Engineer: The target is a HigB family toxin from Enterobacterales, and the site combines its N-terminal stretch with strands and a loop from later in the chain. The binder is a 93-residue minibinder.

Target sequence: MAMMVTNTKLIAEYSKKHNQASGALRSWLDETKRANWSNFHDIRASYRHADYVDGLVIFNINGNNHRLVVEVQYVGKYVVVKWIGTHAEYDKKNRKGGFKL

Starting binder: MAKKLTKKEEIAQIIYRLVQLMKKNGFMENLSKEEWEDLASGLKVDKNDIAVIPDEKKIFKHLKVIKKFVDTVDDEDEKKELLKDYKKLKKAQ

Predicted starting complex, target first:
């Protein structure tokens, strides 16, 4: 069963403000909708630099320029977009104790 | 994760996803007591992270409620995917 991605309005809004990320975000979205992830290992097979922090998965978008933070529900096969920002915004937020989304 | 899901297991995962999304979207507040109990009590996960629906008849009794949830979804891409799930359930009842 392929993954369903929810709360994609965050991606759409971010892409309007950061046009250089729009292509990579679209590719991530299309690839994720075709994926069937059963665990984090499956994610790392496709996204080798993905991180797992406090129950969230963090993707690097367009190299290290942007971070995409999602919740993955492996049983239900759905992904909830929780946050997206620049690398610097991610580092600042992470230093304050991570993502309380 | 070489294990391929049976048709029954696949249907159970679809049920699990739909009800969890109903919960995340606050839709469960719109349900009668019977609807809430039948839909909420049927959600279990085994040790292998596979959804288990002990009594599918209780879920199939409320397909109209599930369709009503799908109809409330504003995001058109998300709604299309949820309609695919709904149609699979309707076919499987």
């Amino acid at each position: 069963m392929a993954m369903m991605v929810t709360n994609t309005k965050l991606i759409a809004e971010y892409s309007k403000k950061h046009n250089q990320a729009s292509g990579a975000l679209r590719s991530w979205l299309d690839e994720t909708k075709r994926a069937n992830w059963s665990n984090f290992h499956d994610i790392r097979a496709s996204y080798r630099h993905a991180d797992y922090v406090d129950g969230l998965v963090i993707f690097n978008i367009n190299g290290n320029n942007h971070r995409l933070v999602v919740e993955v529900q492996y049983v239900g096969k759905y992904v909830v977009v929780k946050w997206i920002g620049t690398h610097a915004e991610y580092d600042k937020k992470n230093r304050k104790g991570g993502f309380k989304l | 994760m070489a294990k391929k899901l049976t048709k029954k297991e696949e249907i159970a995962q679809i049920i699990y996803r739909l009800v969890q999304l109903m919960k995340k979207n606050g839709f469960m507040e719109n349900l009668s007591k019977e609807e809430w109990e039948d839909l909420a009590s049927g959600l279990k996960v085994d040790k292998n992270d596979i959804a288990v629906i002990p009594d599918e008849k209780k879920i199939f009794k409320h397909l109209k409620v599930i369709k009503k949830f799908v109809d409330t979804v504003d995001d058109e891409d998300e709604k299309k995917e949820l309609l695919k799930d709904y149609k699979k359930l309707k076919k499987a009842q």

Analyst: All structures and binding effects here are predictions from evaluating modelled interfaces, not measurements. The binder's first helix lies across target M1, M4, V75 and Y78. Its two strands touch target V75, and its fourth helix meets target M4 and T6. Each round mutates the parent sequence, meaning the best design so far.

Engineer: Should R17L be avoided in the binder?

Analyst: Yes, predicted binding drops. R17, in the first helix, rests against target M1, M4, G76 and Y78 and hydrogen-bonds to the target backbone at A2, G76 and K77. A leucine side chain cannot make those bonds, which may be why the variant has no reliable pose.

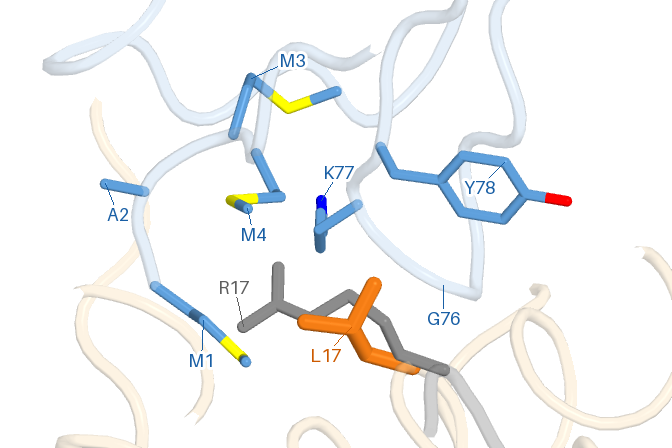
R17L near target A2, G76, K77 and Y78, with the old side chain gray, the new one orange and target residues blue. Dashes in these pictures mark polar contacts in a single prediction; the text follows the consensus of the predictions, so the two can differ.

Engineer: Categorise D49S: affinity-enhancing, affinity-reducing or affinity-neutral.

Analyst: Affinity-reducing, by prediction. D49, in the binder's second strand, touches target V75. Serine is shorter and uncharged, but the variant's placement is uncertain, and that contact alone doesn't explain the loss.

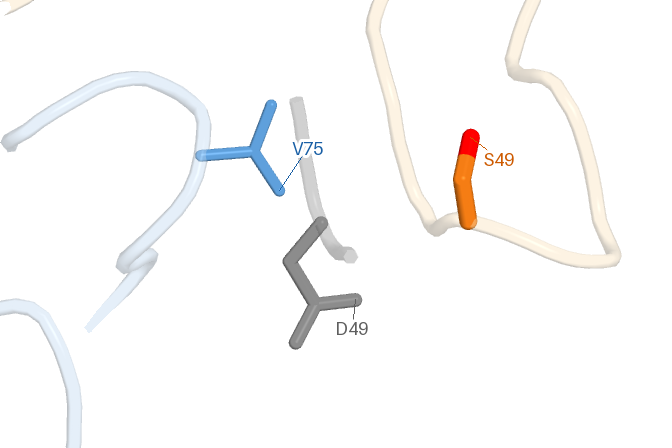
D49S overlaid on the parent's pose, beside target V75.

Engineer: Assuming the K24W variant were built, would it beat the parent sequence at binding?

Analyst: Probably not; it is expected to fall short. K24, in the first helix, forms a salt bridge with target E71 and lies against target Y78. Tryptophan yields no dependable pose, plausibly because it removes the charge and adds a bulky ring.

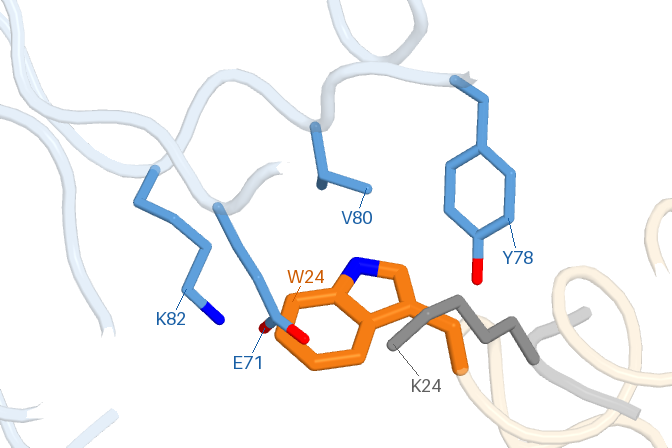
K24W with target E71, Y78 and V80.

Engineer: Is R17Q likely to hurt the interaction?

Analyst: Yes, the prediction is that it hurts, and the binder can't be placed with confidence. Glutamine can donate hydrogen bonds, but it is shorter than arginine and neutral, so polarity alone seems insufficient to engage the target backbone here.

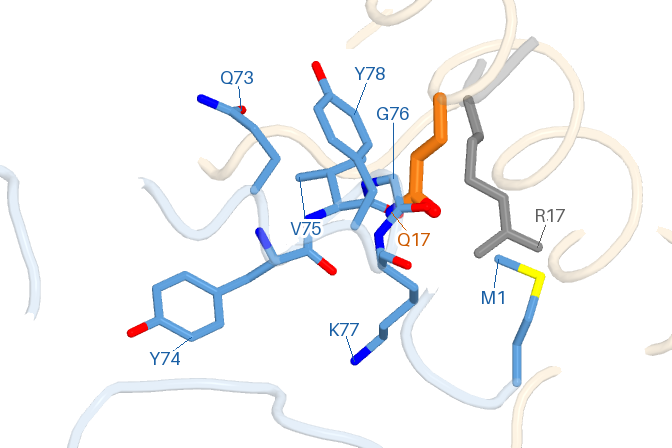
R17Q overlaid on the parent's pose, near target M1, G76, K77 and Y78.

Engineer: What outcome for binding would you anticipate from L82M?

Analyst: A predicted improvement, so this becomes the parent sequence. Both side chains sit against target M4 from the fourth helix, while binder E81 loses its packing on that residue. Flexible, unbranched methionine may fit more comfortably, though the contacts don't establish why.

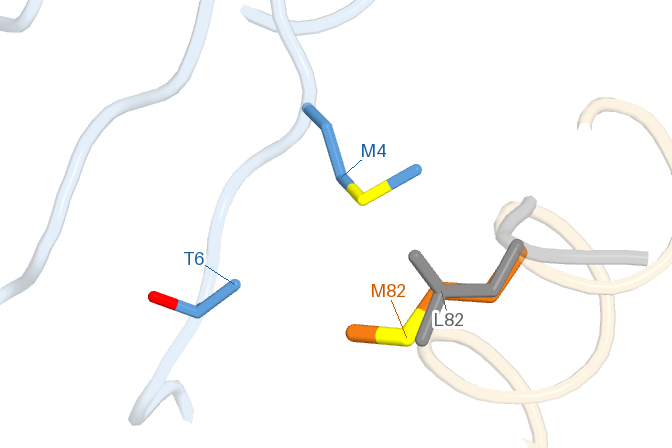
L82M beside target M4 and T6.

Engineer: Should E78D be avoided?

Analyst: Yes, computed binding drops sharply. In the current parent, E78 of the fourth helix touches target T6 and hydrogen-bonds to the backbone of target N7 and T8, and to the T8 side chain. Aspartate keeps the charge but gives no trustworthy pose. Being a carbon shorter, it probably can't reach those partners.

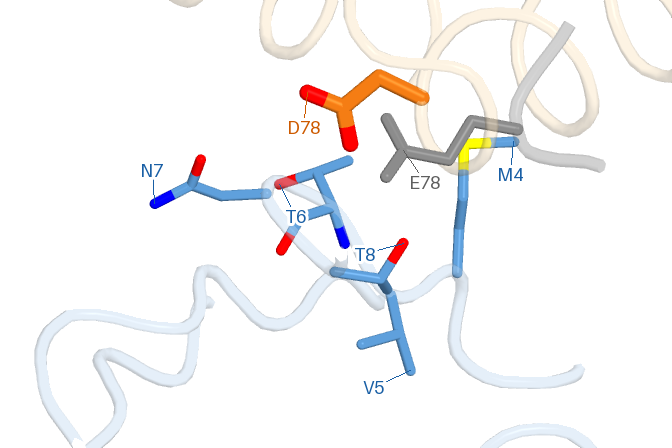
E78D superimposed on the parent's pose, with target T6, N7 and T8.

Engineer: How would you categorise Q20M for affinity?

Analyst: About neutral in the predictions, so Q20 stays. Either side chain leans on target Y78 from the first helix, suggesting that this contact doesn't need an amide. Binder Y16 gains a hydrogen bond to target Q73, without evident net benefit.

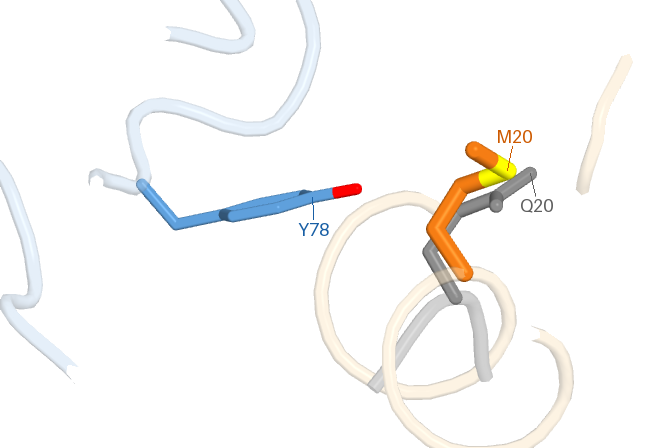
Q20M next to target Y78.

Engineer: If the E81L variant were built, would it outbind the parent sequence?

Analyst: Probably not; its modelled binding is weaker. E81, in the fourth helix, only grazes target M4, and leucine only grazes target M4 and K33. The mutation may leave a hydrophobic group exposed where glutamate suits the surrounding water.

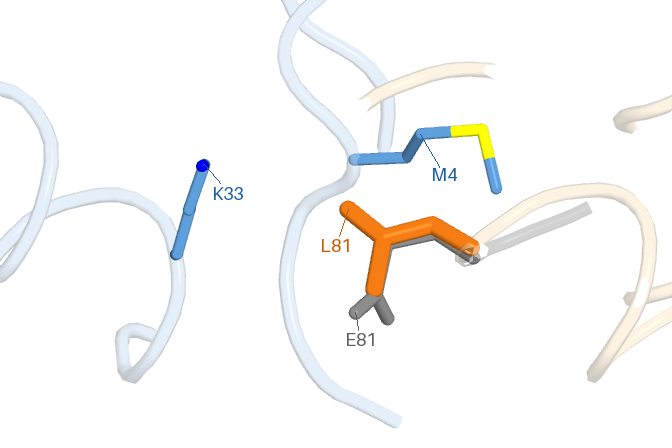
E81L with target M4 and K33.

Engineer: Is M82F likely to harm the interaction?

Analyst: Yes, it is predicted to do a lot of harm. Phenylalanine keeps the contact with target M4 and adds target T6, but binder E78 loses its hydrogen bonds to the backbone and side chain of target T8. The rigid ring may be nudging that polar anchor out of place.

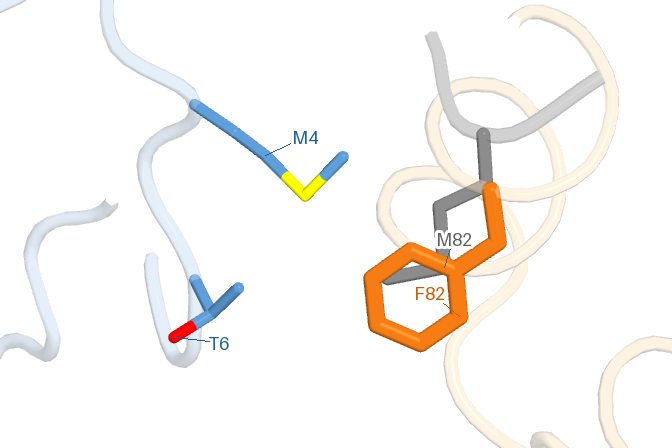
M82F beside target M4 and T6.

Engineer: What would you anticipate from E81R?

Analyst: A decline in predicted binding. Where glutamate skims target M4, arginine presses against target K33, bringing positive charges together. Binder D77 gains a salt bridge with that same lysine, but the repulsion may outweigh it.

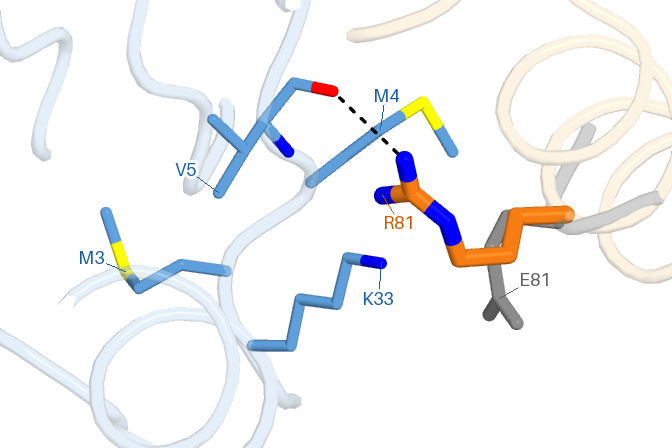
E81R near target M4 and K33.

Engineer: Is E78H a mutation to avoid?

Analyst: Yes, expected binding falls steeply, and no credible pose emerges. Histidine lacks the carboxylate that accepts hydrogen bonds from target N7 and T8. Taken with the aspartate result, this suggests that the position needs both glutamate's chemistry and its reach.

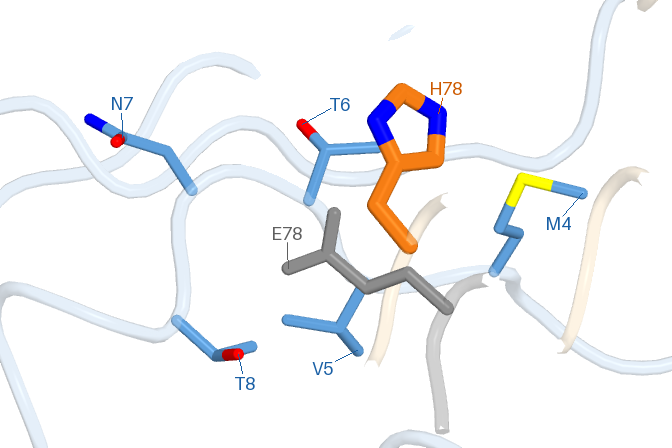
E78H with target T6, N7 and T8.

Engineer: Categorise R17W: does it enhance affinity, reduce it or leave it alone?

Analyst: It greatly reduces predicted affinity, leaving the binding pose unresolved. Tryptophan offers plenty of surface, but its stiff ring probably can't reproduce arginine's bonds to the target backbone at A2 and K77. Size appears to be no substitute.

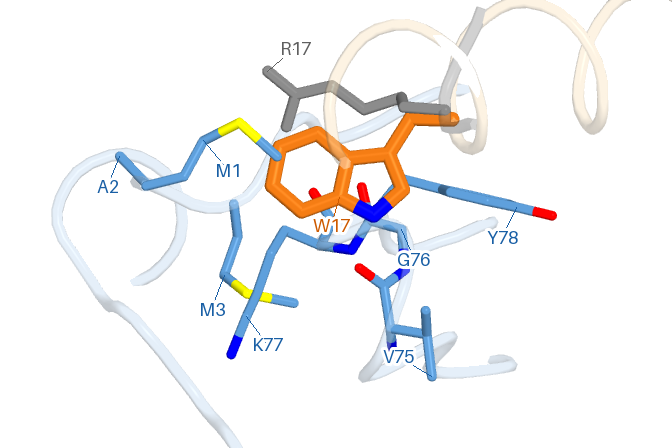
R17W laid onto the parent's pose, near target A2, G76, K77 and Y78.

Engineer: Assuming E81F were built, would it beat the parent sequence?

Analyst: Probably not; it is computed to bind less well. Phenylalanine turns a glancing contact into packing against target M3 and M4. Binder R17 gains a hydrogen bond to the target's G76 backbone, binder Q20 gains one to target Y78, and binder L21 reaches target M4. However, R17 loses its bond to target A2, and binder E78 loses its bonds to target T8. Those losses may matter more than the additions.

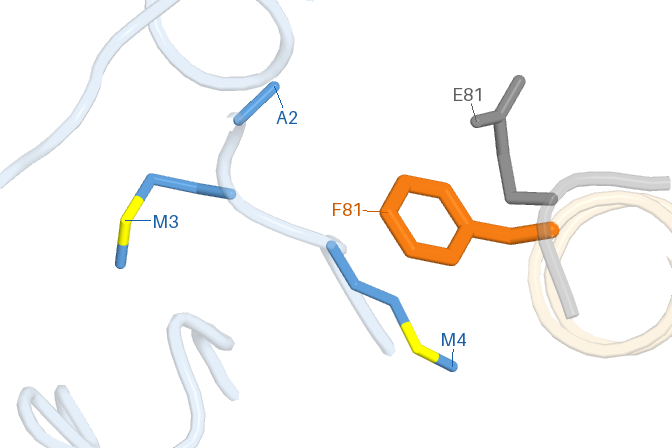
E81F beside target A2, M3 and M4.

Engineer: Would R17I be likely to hurt the interaction?

Analyst: Yes, severely, according to the prediction. Short, branched isoleucine has no side-chain donors for the backbone of target A2 and K77, and no convincing pose results. As with the other replacements here, the likely loss is arginine's long reach and charged, hydrogen-bonding tip.

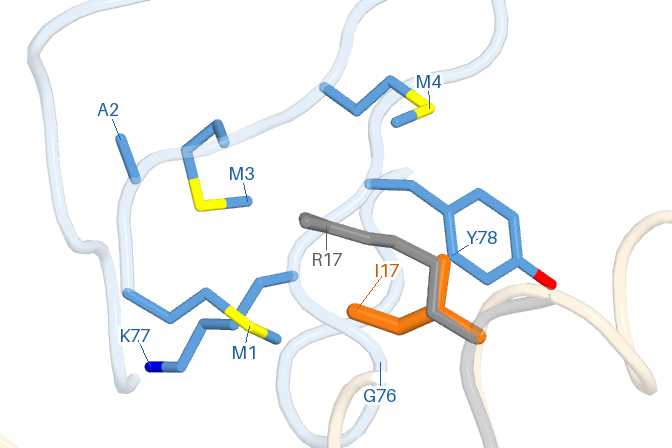
R17I overlaid on the parent's pose, with target A2, M4, K77 and Y78.

Engineer: With Q13T in the binder, what outcome would you anticipate?

Analyst: A large improvement in predicted binding, and it joins L82M in the parent sequence. Q13, in the first helix, touches target M1 and hydrogen-bonds to the backbone of target V75. Threonine gives up that bond and nestles against target M1, G76 and K77. Binder L5 and I14 now meet target M1 too, while binder R17 lets go of it. The compact side chain may allow a closer fit around the target's N-terminus.

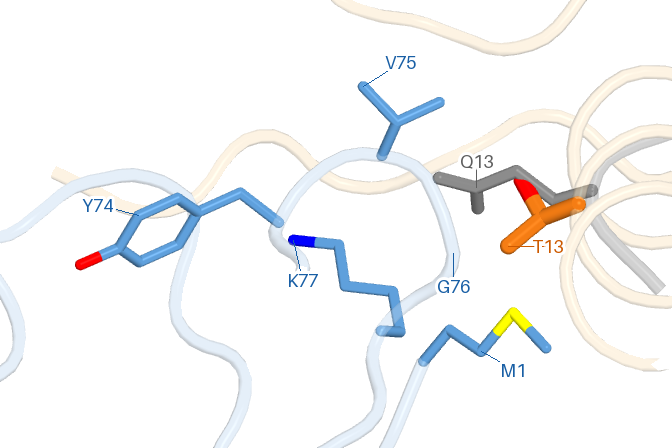
Q13T among target M1, V75, G76 and K77.

Engineer: Should I14N be avoided?

Analyst: Yes, modelled binding drops, so I14 stays. Both side chains contact target M1 from the first helix, but polar asparagine is presumably a poorer partner for methionine. A new backbone hydrogen bond between binder K3 and target N36 doesn't make up the difference.

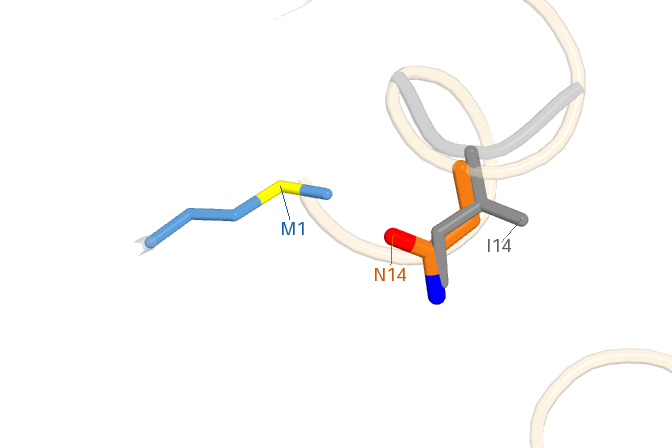
I14N next to target M1.

Engineer: Which design comes out best overall?

Analyst: The one carrying Q13T and L82M. It is predicted to bind far better than the starting design, with a confidently modelled interface.

Its sequence is: MAKKLTKKEEIATIIYRLVQLMKKNGFMENLSKEEWEDLASGLKVDKNDIAVIPDEKKIFKHLKVIKKFVDTVDDEDEKKEMLKDYKKLKKAQ

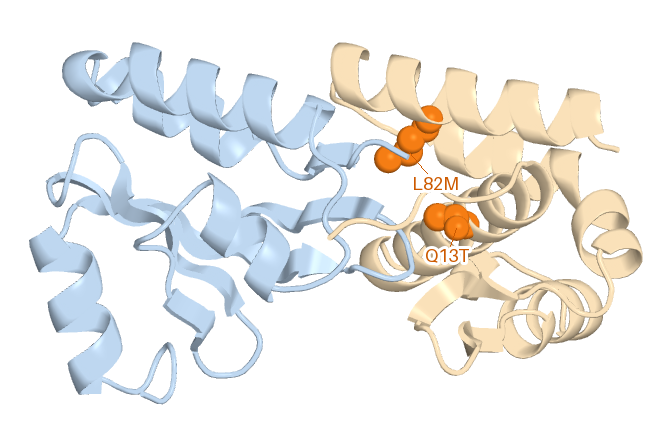
The whole final complex, with the target pale blue, the binder pale orange and the Q13T and L82M side chains as orange spheres.

Engineer: What does this target want from a binder?

Analyst: The predictions favor long, charged side chains as anchors: R17 for the target backbone at A2 and K77, E78 for target N7 and T8, and K24 for target E71. Around them, they favor compact threonine at binder position 13 and hydrophobic isoleucine at 14, both against target M1, and flexible methionine at 82 against target M4. Binder position 20 accepts glutamine or methionine beside target Y78, while aspartate is preferred to serine at 49. Binder Y16 and V45 cover target V75, and binder L21 meets target T6 and Y78, though no round tests those positions.

The predictions argue against replacing the anchors, even with a close relative such as aspartate for glutamate. They also disfavor phenylalanine at binder position 82, asparagine at 14, and hydrophobic or positive replacements for E81 near target K33. Extra packing seems a poor trade when it costs the anchors their hydrogen bonds.